The target is a DUF2188 domain-containing protein from an unclassified Cupriavidus.

Target sequence: MTCKANVHVIPHGKGWDVRQDGAAGARFHYDTMEDAIKAGTALAEREKVELMVHGMNGQLRFSSNMKH

Starting nanobody, numbered sequentially along the chain: QVKLQESGGGLVQPGESLTLSCAVSVRIFSTSMLGWYRQAPGKQREMVASISPGGFLLYLDSVKGRFTVSRDNTKNTVKLQMNSLKPEDTAIYYCNAAPEEGGKLQFYWGQGTQVTVSS

Predicted starting complex, target first:
Amino acid sequence: MTCKANVHVIPHGKGWDVRQDGAAGARFHYDTMEDAIKAGTALAEREKVELMVHGMNGQLRFSSNMKH
Amino acid sequence: QVKLQESGGGLVQPGESLTLSCAVSVRIFSTSMLGWYRQAPGKQREMVASISPGGFLLYLDSVKGRFTVSRDNTKNTVKLQMNSLKPEDTAIYYCNAAPEEGGKLQFYWGQGTQVTVSS
Repeated sequence: MTCKANVHVIPHGKGWDVRQDGAAGARFHYDTMEDAIKAGTALAEREKVELMVHGMNGQLRFSSNMKH
Repeated sequence: QVKLQESGGGLVQPGESLTLSCAVSVRIFSTSMLGWYRQAPGKQREMVASISPGGFLLYLDSVKGRFTVSRDNTKNTVKLQMNSLKPEDTAIYYCNAAPEEGGKLQFYWGQGTQVTVSS
């Protein structure tokens, strides 16, 4: 059972994918991280889910605010 | 005609706090993704935090829980509250605005404000 379809920005090829949990592939692809973050932010905000941005090693670089 | 002006930088000791503020031209403020970037000597500029026009927050993992970005739509300012500062936070901090206009991405930058955390 899937609870949330969070959004991920991940390096892929010569650019950056915007992917969503549970989807078969990337929703969008952009040449720059900044463009992917902007698109990923809009998607996550619209769907009320979290955004995670990953570095080249798969490390989490940026994430949306979580409850403290 | 577009201006971004940072303030609030300074020299502090580890564990102390600073608040950065940035005044953003009214023409682009309300439609912009606003944020803070930093650049340490010899390193590339990196995003620290951003806030969407609707209030969606994104943070660099190493500052999450210590830094808070906010926007004041009545004063056209974006702020960065920096708590529990560490020497590795030393950098020039830049205010950034990225308006959603015409399908093209534009980035506007301030001149930067120095934050120095020394032991």

All structures and outcomes here are computed rather than measured, with each effect resting on how a prediction model rates the interface.

## Design 1

Q: Binder S52, in CDR2, hydrogen-bonds to target E45. What does S52L do?

A: It ranks far lower than the starting design, which remains the parent. The model cannot place it reliably. Leucine cannot make serine's hydrogen bond, and its bulk may crowd the target helix.

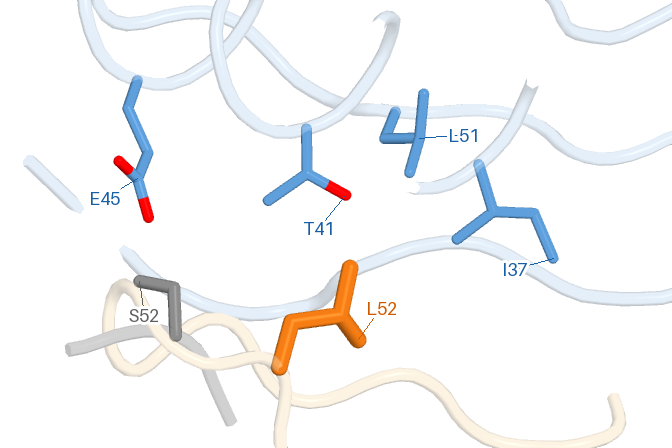
S52L beside target I37, T41, E45 and L51, with the old side chain gray, the new one orange and target residues blue. The close-ups each come from a single predicted structure, whose polar contacts are dashed; some don't hold up in repeat predictions, and the text doesn't count them.

## Design 2

Q: Binder F56 lies against target T41, A44, E45, L51 and S64, while A98 in CDR3 grazes target K38. How does F56Y+A98L fare?

A: Predicted affinity increases, and this becomes the parent. Y56 keeps the ring's contacts, reaches target M66, and hydrogen-bonds to target S64 and the backbone of V49 and L51. L98 rests against target K38, while binder E46 loses its salt bridge to target R61. Either the hydroxyl's bonds or the fuller packing could explain the gain.

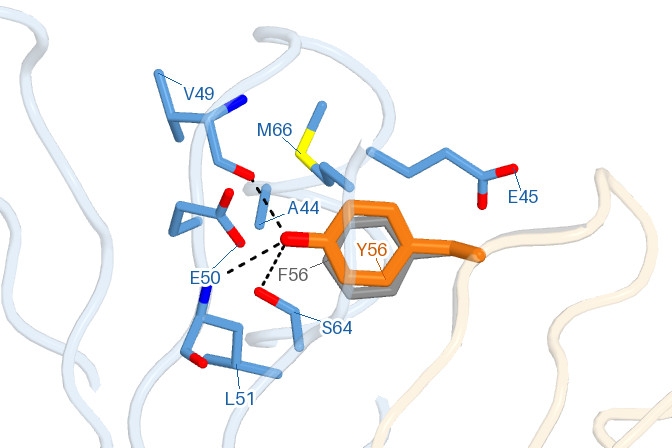
F56Y with target A44, E45, V49, L51, S64 and M66.

## Design 3

Q: Binder L57 shares a backbone hydrogen bond with target N65. What follows from L57Q?

A: The design scores above the parent and replaces it. Q57 makes the same backbone bond, so the contacts do not explain the improvement.

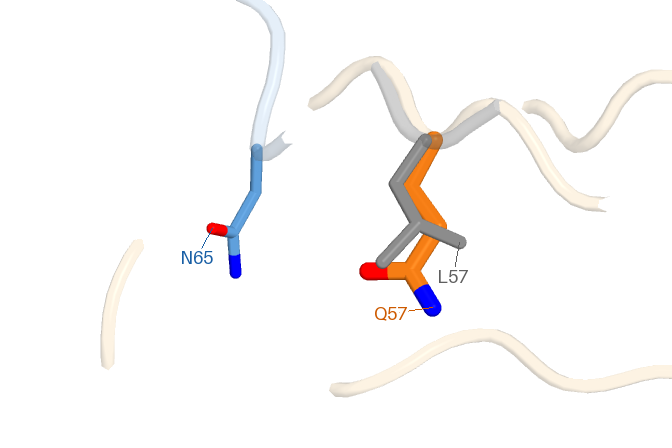
L57Q beside target N65.

## Design 4

Q: Binder M33, in CDR1, touches target K38 and T41, while binder Q106 has no lasting target contact. What does M33L+Q106E do?

A: It ranks about level, and the parent stays. L33 keeps only the contact with target K38, and E106 gains none, suggesting that reaching T41 from position 33 matters little.

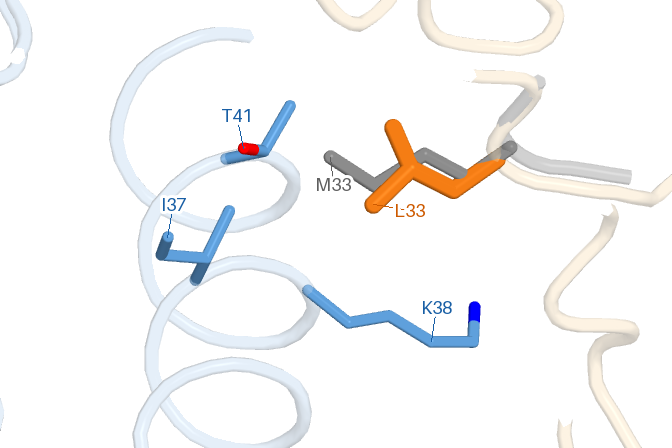
M33L with target I37, K38 and T41.

## Design 5

Q: In CDR2, S52 bonds to target E45 and G55 brushes it. Binder L58 sits against target I37, L51, V53 and F62 to S64, while binder Y59 pairs backbones with target S63 and touches N65. What about S52W+G55D+L58N+Y59F?

A: It is far less likely to bind, by the model, and is dropped. No dependable complex emerges. Crowding at 52, a negative charge near target E45 and a polar residue at 58 are all plausible causes.

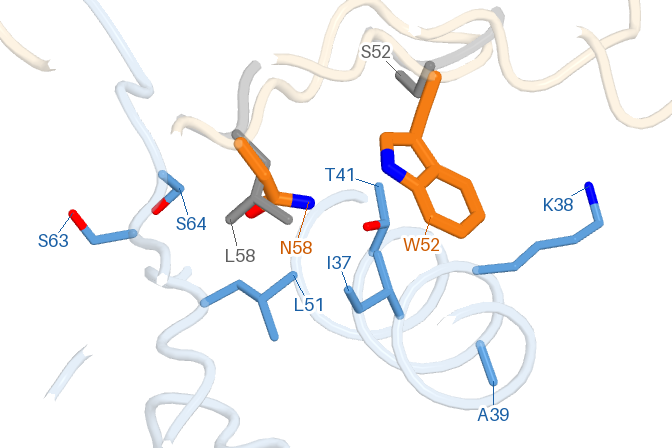
L58N and S52W, laid onto the parent's pose, with target I37, K38, T41, L51 and S64.

## Design 6

Q: Binder Q106, in CDR3, makes no consistent contact with the target. What does Q106E do alone?

A: Predicted affinity is essentially unchanged, and the parent is kept. E106 also finds no partner. This implies that M33L was roughly neutral in design 4.

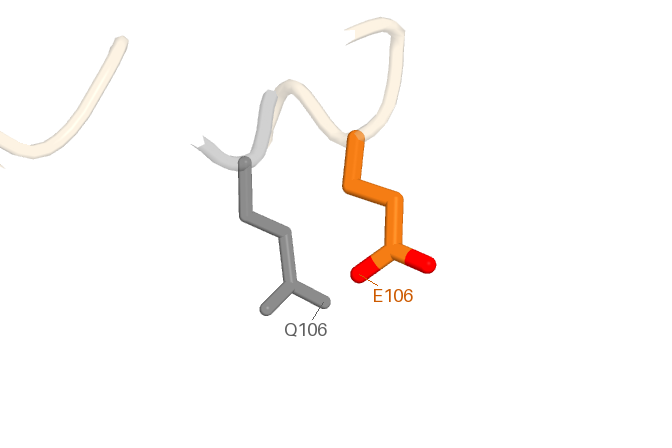
Q106E, with no target residue near enough to draw.

## Design 7

Q: Binder Y56 hydrogen-bonds to target V49, L51 and S64, and Q57 to target N65. Binder L98 and L105 both touch target K38, with L105 also reaching D35. How does Y56H+Q57T+L98Y+L105K compare?

A: The modelled interface deteriorates sharply, so the parent stays. H56 keeps only the packing against target T41, A44 and E45, and T57 loses the backbone bond. Y98 still meets target K38, but K105 disengages. Histidine is probably too short for tyrosine's bonds, though the other mutations may share the blame.

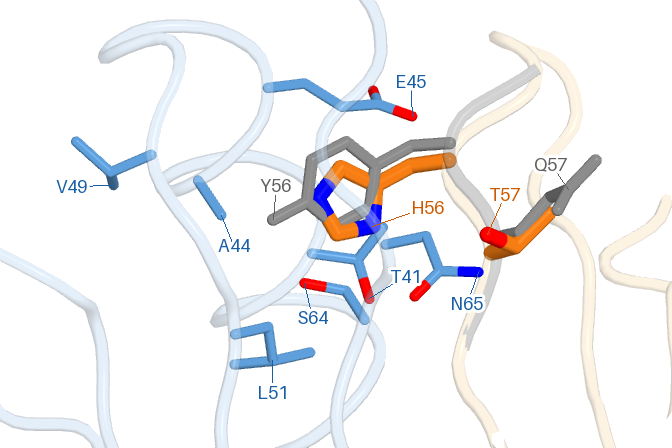
Y56H and Q57T with target T41, A44, E45, V49, L51, S64 and N65.

## Design 8

Q: Binder L58 covers target I37, L51, V53 and F62, and binder P99 skims target K38. What is the effect of L58N+P99I?

A: It scores far below the parent and is set aside. The model finds no convincing placement. A polar amide likely suits that hydrophobic patch poorly, although replacing proline could also reshape CDR3.

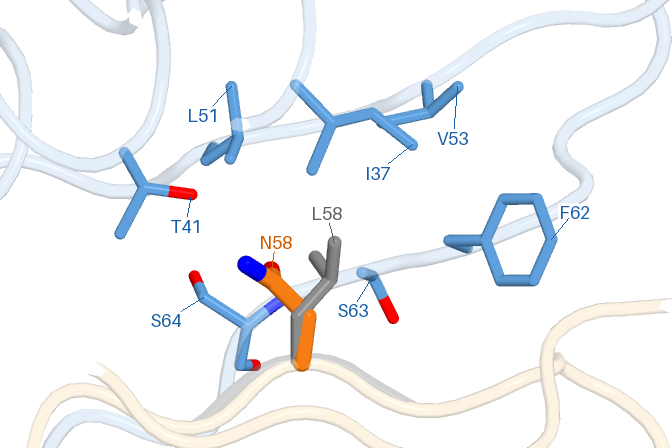
L58N, laid onto the parent's pose, with target I37, L51, V53 and F62.

## Design 9

Q: Binder S52 meets target E45, L58 the hydrophobic patch, Y59 target S63 and N65, and L98 target K38. What happens with S52Y+L58F+Y59D+L98Q?

A: It ranks far lower and is not kept. The nanobody docks differently, with Y52 against target I10, H12, D17 and R19, and F58 against target H8, I10, R19 and D21. Q98's backbone bonds to target H12, and D59 has no stable partner. The larger rings may not fit the original site.

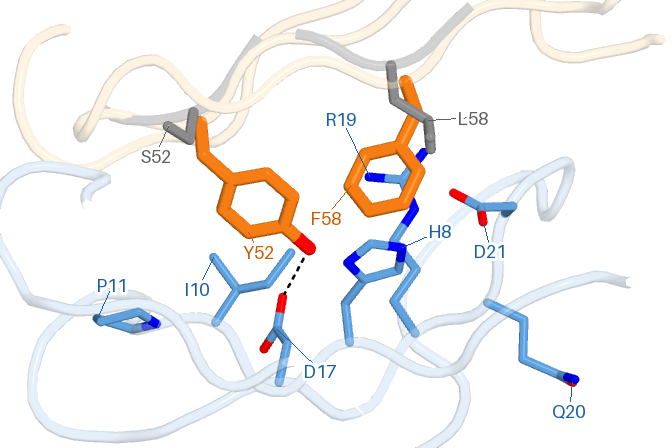
L58F and S52Y, with the parent laid onto the variant's pose, near target H8, I10, D17, R19 and D21.

## Design 10

Q: Binder Y56 bonds to target V49, L51 and S64, and Q57 to the backbone of target N65. Where does Y56F+Q57L, restoring the starting residues, rank?

A: It ranks lower, so Y56 and Q57 stay. F56 keeps most of the packing but loses the hydrogen bonds and target M66. L57 keeps its backbone bond and leans on target N65. This fits a useful hydroxyl, but design 3 suggests that reverting position 57 also costs something.

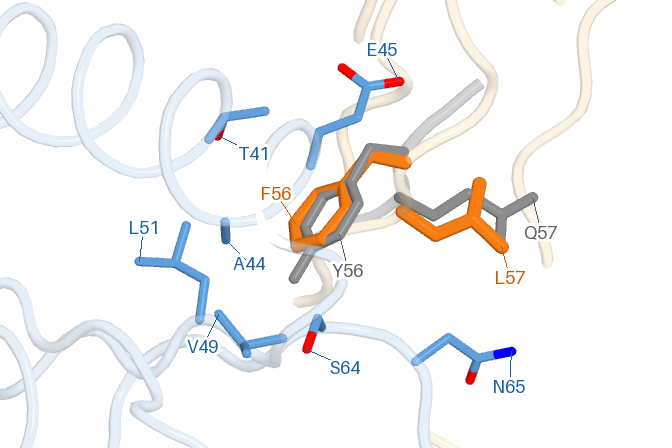
Y56F and Q57L with target V49, L51, S64 and N65.

## Design 11

Q: Binder G102, in CDR3, has no regular target contact. What does G102Y do?

A: It scores about the same, and the parent is retained. Y102 makes no lasting contact either, so the ring presumably lies outside the interface.

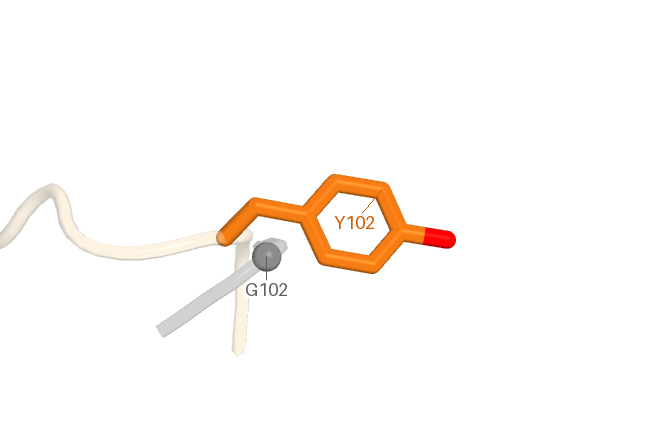
G102Y, with no target residue close enough to show.

## Design 12

Q: Binder S52 bonds to target E45, and Y59 runs alongside target S63 and N65. How does S52K+Y59W fare?

A: Predicted affinity decreases steeply, and neither mutation is kept. The binding position becomes uncertain. Lysine could in principle pair with target E45, but may be too long for this spot. Tryptophan's share cannot be separated.

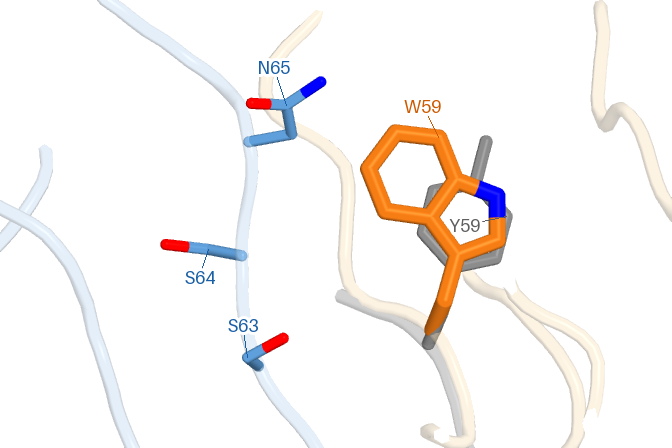
Y59W with target S63, S64 and N65.

## Design 13

Q: Binder L58 covers the hydrophobic patch, Y59 meets target S63 and N65, and L98 and L105 touch target K38. What comes of L58D+Y59R+L98F+L105Y?

A: The model rates it far less likely to bind, and the parent stands. No reliable arrangement is found. Burying aspartate's charge among hydrophobic residues is a likely cause, though it is not tested alone.

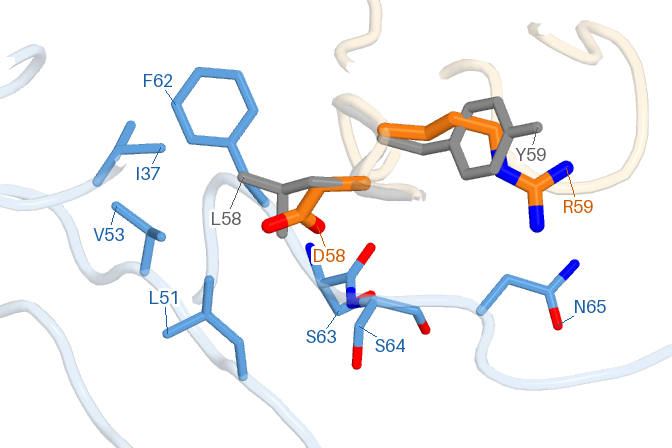
L58D and Y59R, laid onto the parent's pose, with target I37, L51, V53, F62, S63 and N65.

## Design 14

Q: Binder M33 touches target K38 and T41, S52 bonds to target E45, Q57 to target N65, and L58 sits on the hydrophobic patch. What does M33R+S52N+Q57Y+L58I do?

A: It scores far below the parent and is discarded. The model cannot settle on a complex. R33 might repel target K38, or the new shapes at 52 and 58 might spoil a close fit.

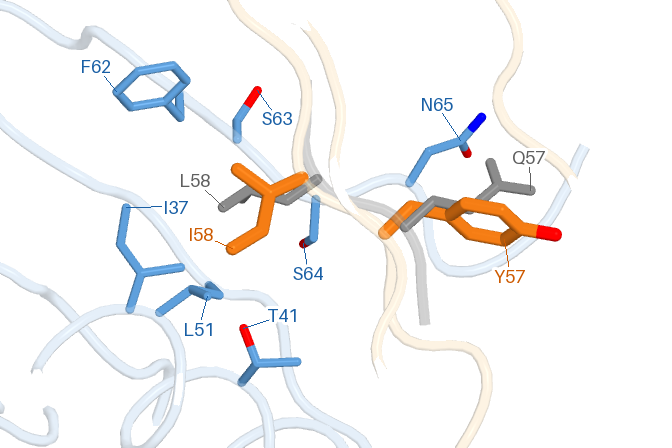
L58I and Q57Y, laid onto the parent's pose, with target I37, L51, F62 and N65.

## Design 15

Q: Binder Y56 nestles between the target helix at T41, A44 and E45 and target L51, S64 and M66. What is the result of Y56R?

A: Predicted affinity decreases greatly, so Y56 stays. No trustworthy placement remains. Arginine can donate hydrogen bonds, but its flexible, charged side chain probably cannot fill this site as an aromatic ring does.

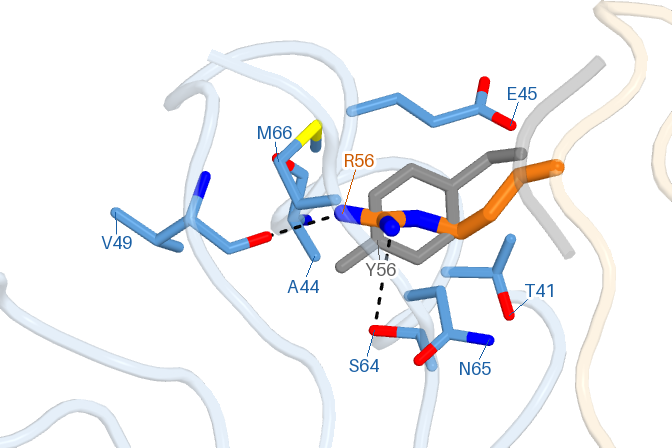
Y56R with target T41, A44, E45, V49, S64 and M66.

## Design 16

Q: Binder S52 bonds to target E45, and F107 in CDR3 rests against target E34. How does S52P+F107I compare?

A: It ranks far lower, leaving the parent in place. Its position on the target is unresolved. Proline lacks the hydroxyl and may distort CDR2, though F107I could contribute.

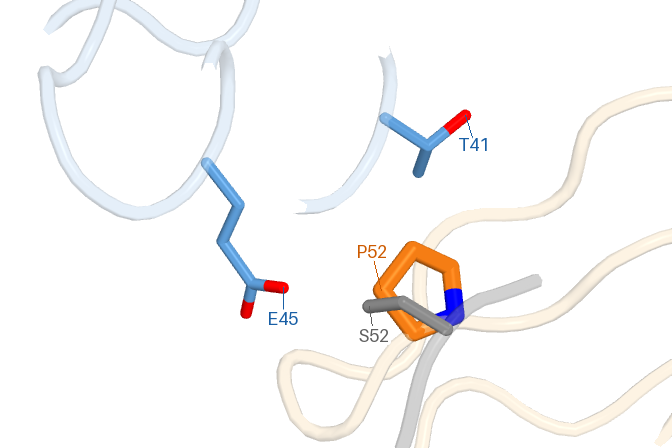
S52P with target T41 and E45.

## Design 17

Q: Binder Q57 and Y59 pair with the backbone of target N65 and S63, respectively. Binder L98 touches target K38, and L105 target D35 and K38. What about Q57N+Y59H+L98Y+L105N?

A: The modelled interface holds about level, and the parent stays. N57 loses its backbone bond and N105 only grazes target D35. H59 keeps the bond to target S63, while Y98 contacts target E34 and K38 and hydrogen-bonds to D35. Gains at 98 may offset the losses.

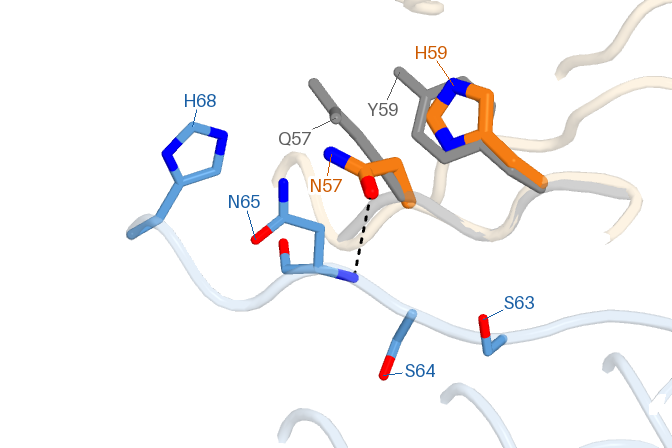
Y59H and Q57N with target S63, S64, N65 and H68.

## Design 18

Q: Binder M33 touches target K38 and T41. In CDR3, P99 brushes target K38, K104 has no steady partner, and F107 meets target E34. What does M33L+P99L+K104P+F107S do?

A: It is more likely to bind, by the model, and becomes the parent. L33 keeps target K38, L99 only brushes it, and P104 and S107 make no lasting contact. Binder L98 now reaches target E34. The contacts do not clearly explain the gain; proline might steady CDR3, but no single mutation can be credited.

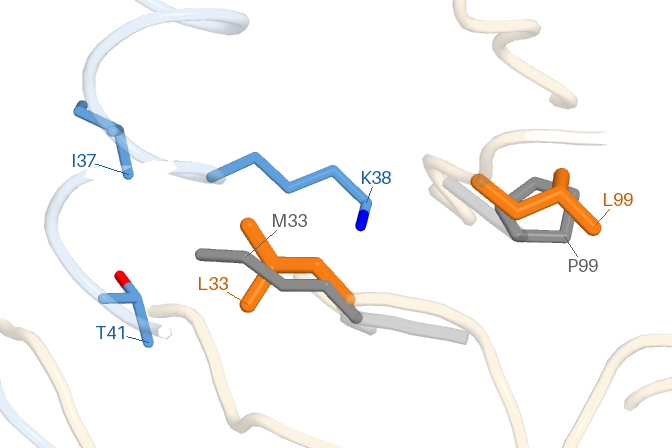
M33L and P99L with target I37, K38 and T41.

## Design 19

Q: Binder L33 lies against target K38, while Y59 bonds to target S63 and touches N65. How does L33N+Y59D fare?

A: The modelled interface deteriorates greatly, and the parent is kept. N33 disengages, and D59 retains only the backbone bond. Binder M47 and L58 lose target I37, and L98 loses target E34, while binder D61 and K64 gain contacts around target L60 to S63. The nanobody seems to tilt away from the helix, through either mutation or both.

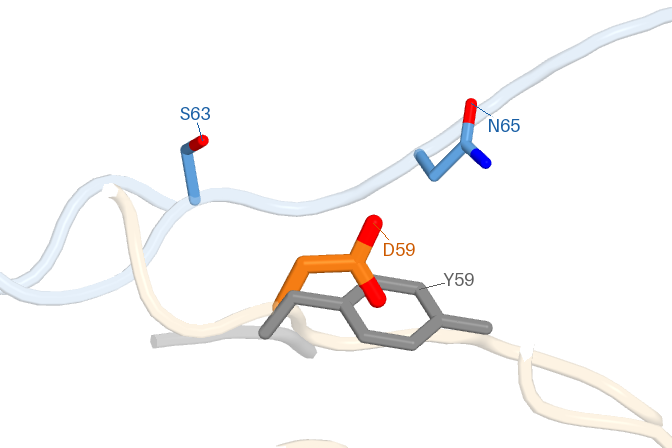
Y59D with target S63 and N65.

## What the predictions favor

Design 18 is the best overall and ranks far higher than the start. It carries M33L+F56Y+L57Q+A98L+P99L+K104P+F107S.

Final sequence: QVKLQESGGGLVQPGESLTLSCAVSVRIFSTSLLGWYRQAPGKQREMVASISPGGYQLYLDSVKGRFTVSRDNTKNTVKLQMNSLKPEDTAIYYCNALLEEGGPLQSYWGQGTQVTVSS

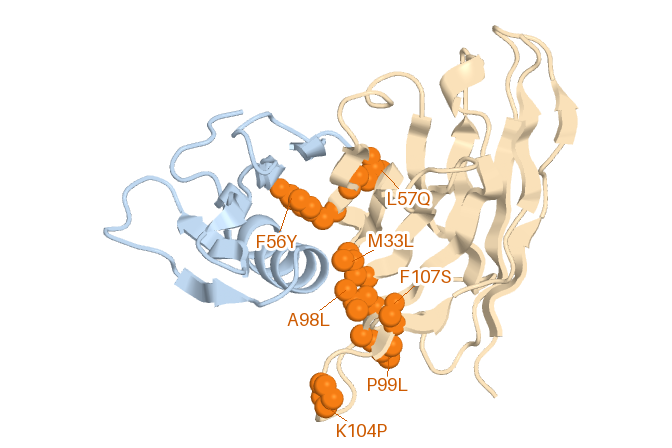
The final complex, with the target pale blue, the binder pale orange and side chains that differ from the start as orange spheres.

CDR2 carries much of this confidently predicted interface. The predictions favor a small serine at 52 to bond with target E45, tyrosine at 56 to combine ring packing with hydrogen bonds, and leucine at 58 to cover target I37, L51, V53 and F62. Every design that replaces S52 or L58 ranks far lower, although L58 is never changed alone.

The backbones of binder 57, 59 and 61 pair with target N65, S63 and R61, with glutamine preferred to leucine at 57. Framework M47 and L60 add packing against target F62, and binder K64 bonds to target S63 and S64. Along the helix, the best design sets leucines at 33, 98 and 105 around target K38, probably using the nonpolar stretch of that lysine. The mutations tried at binder 102 and 106 make little difference.

The predictions argue against bulk at binder 52 and arginine at 56 and, less directly, against polar or charged residues at 58 and aspartate at 59.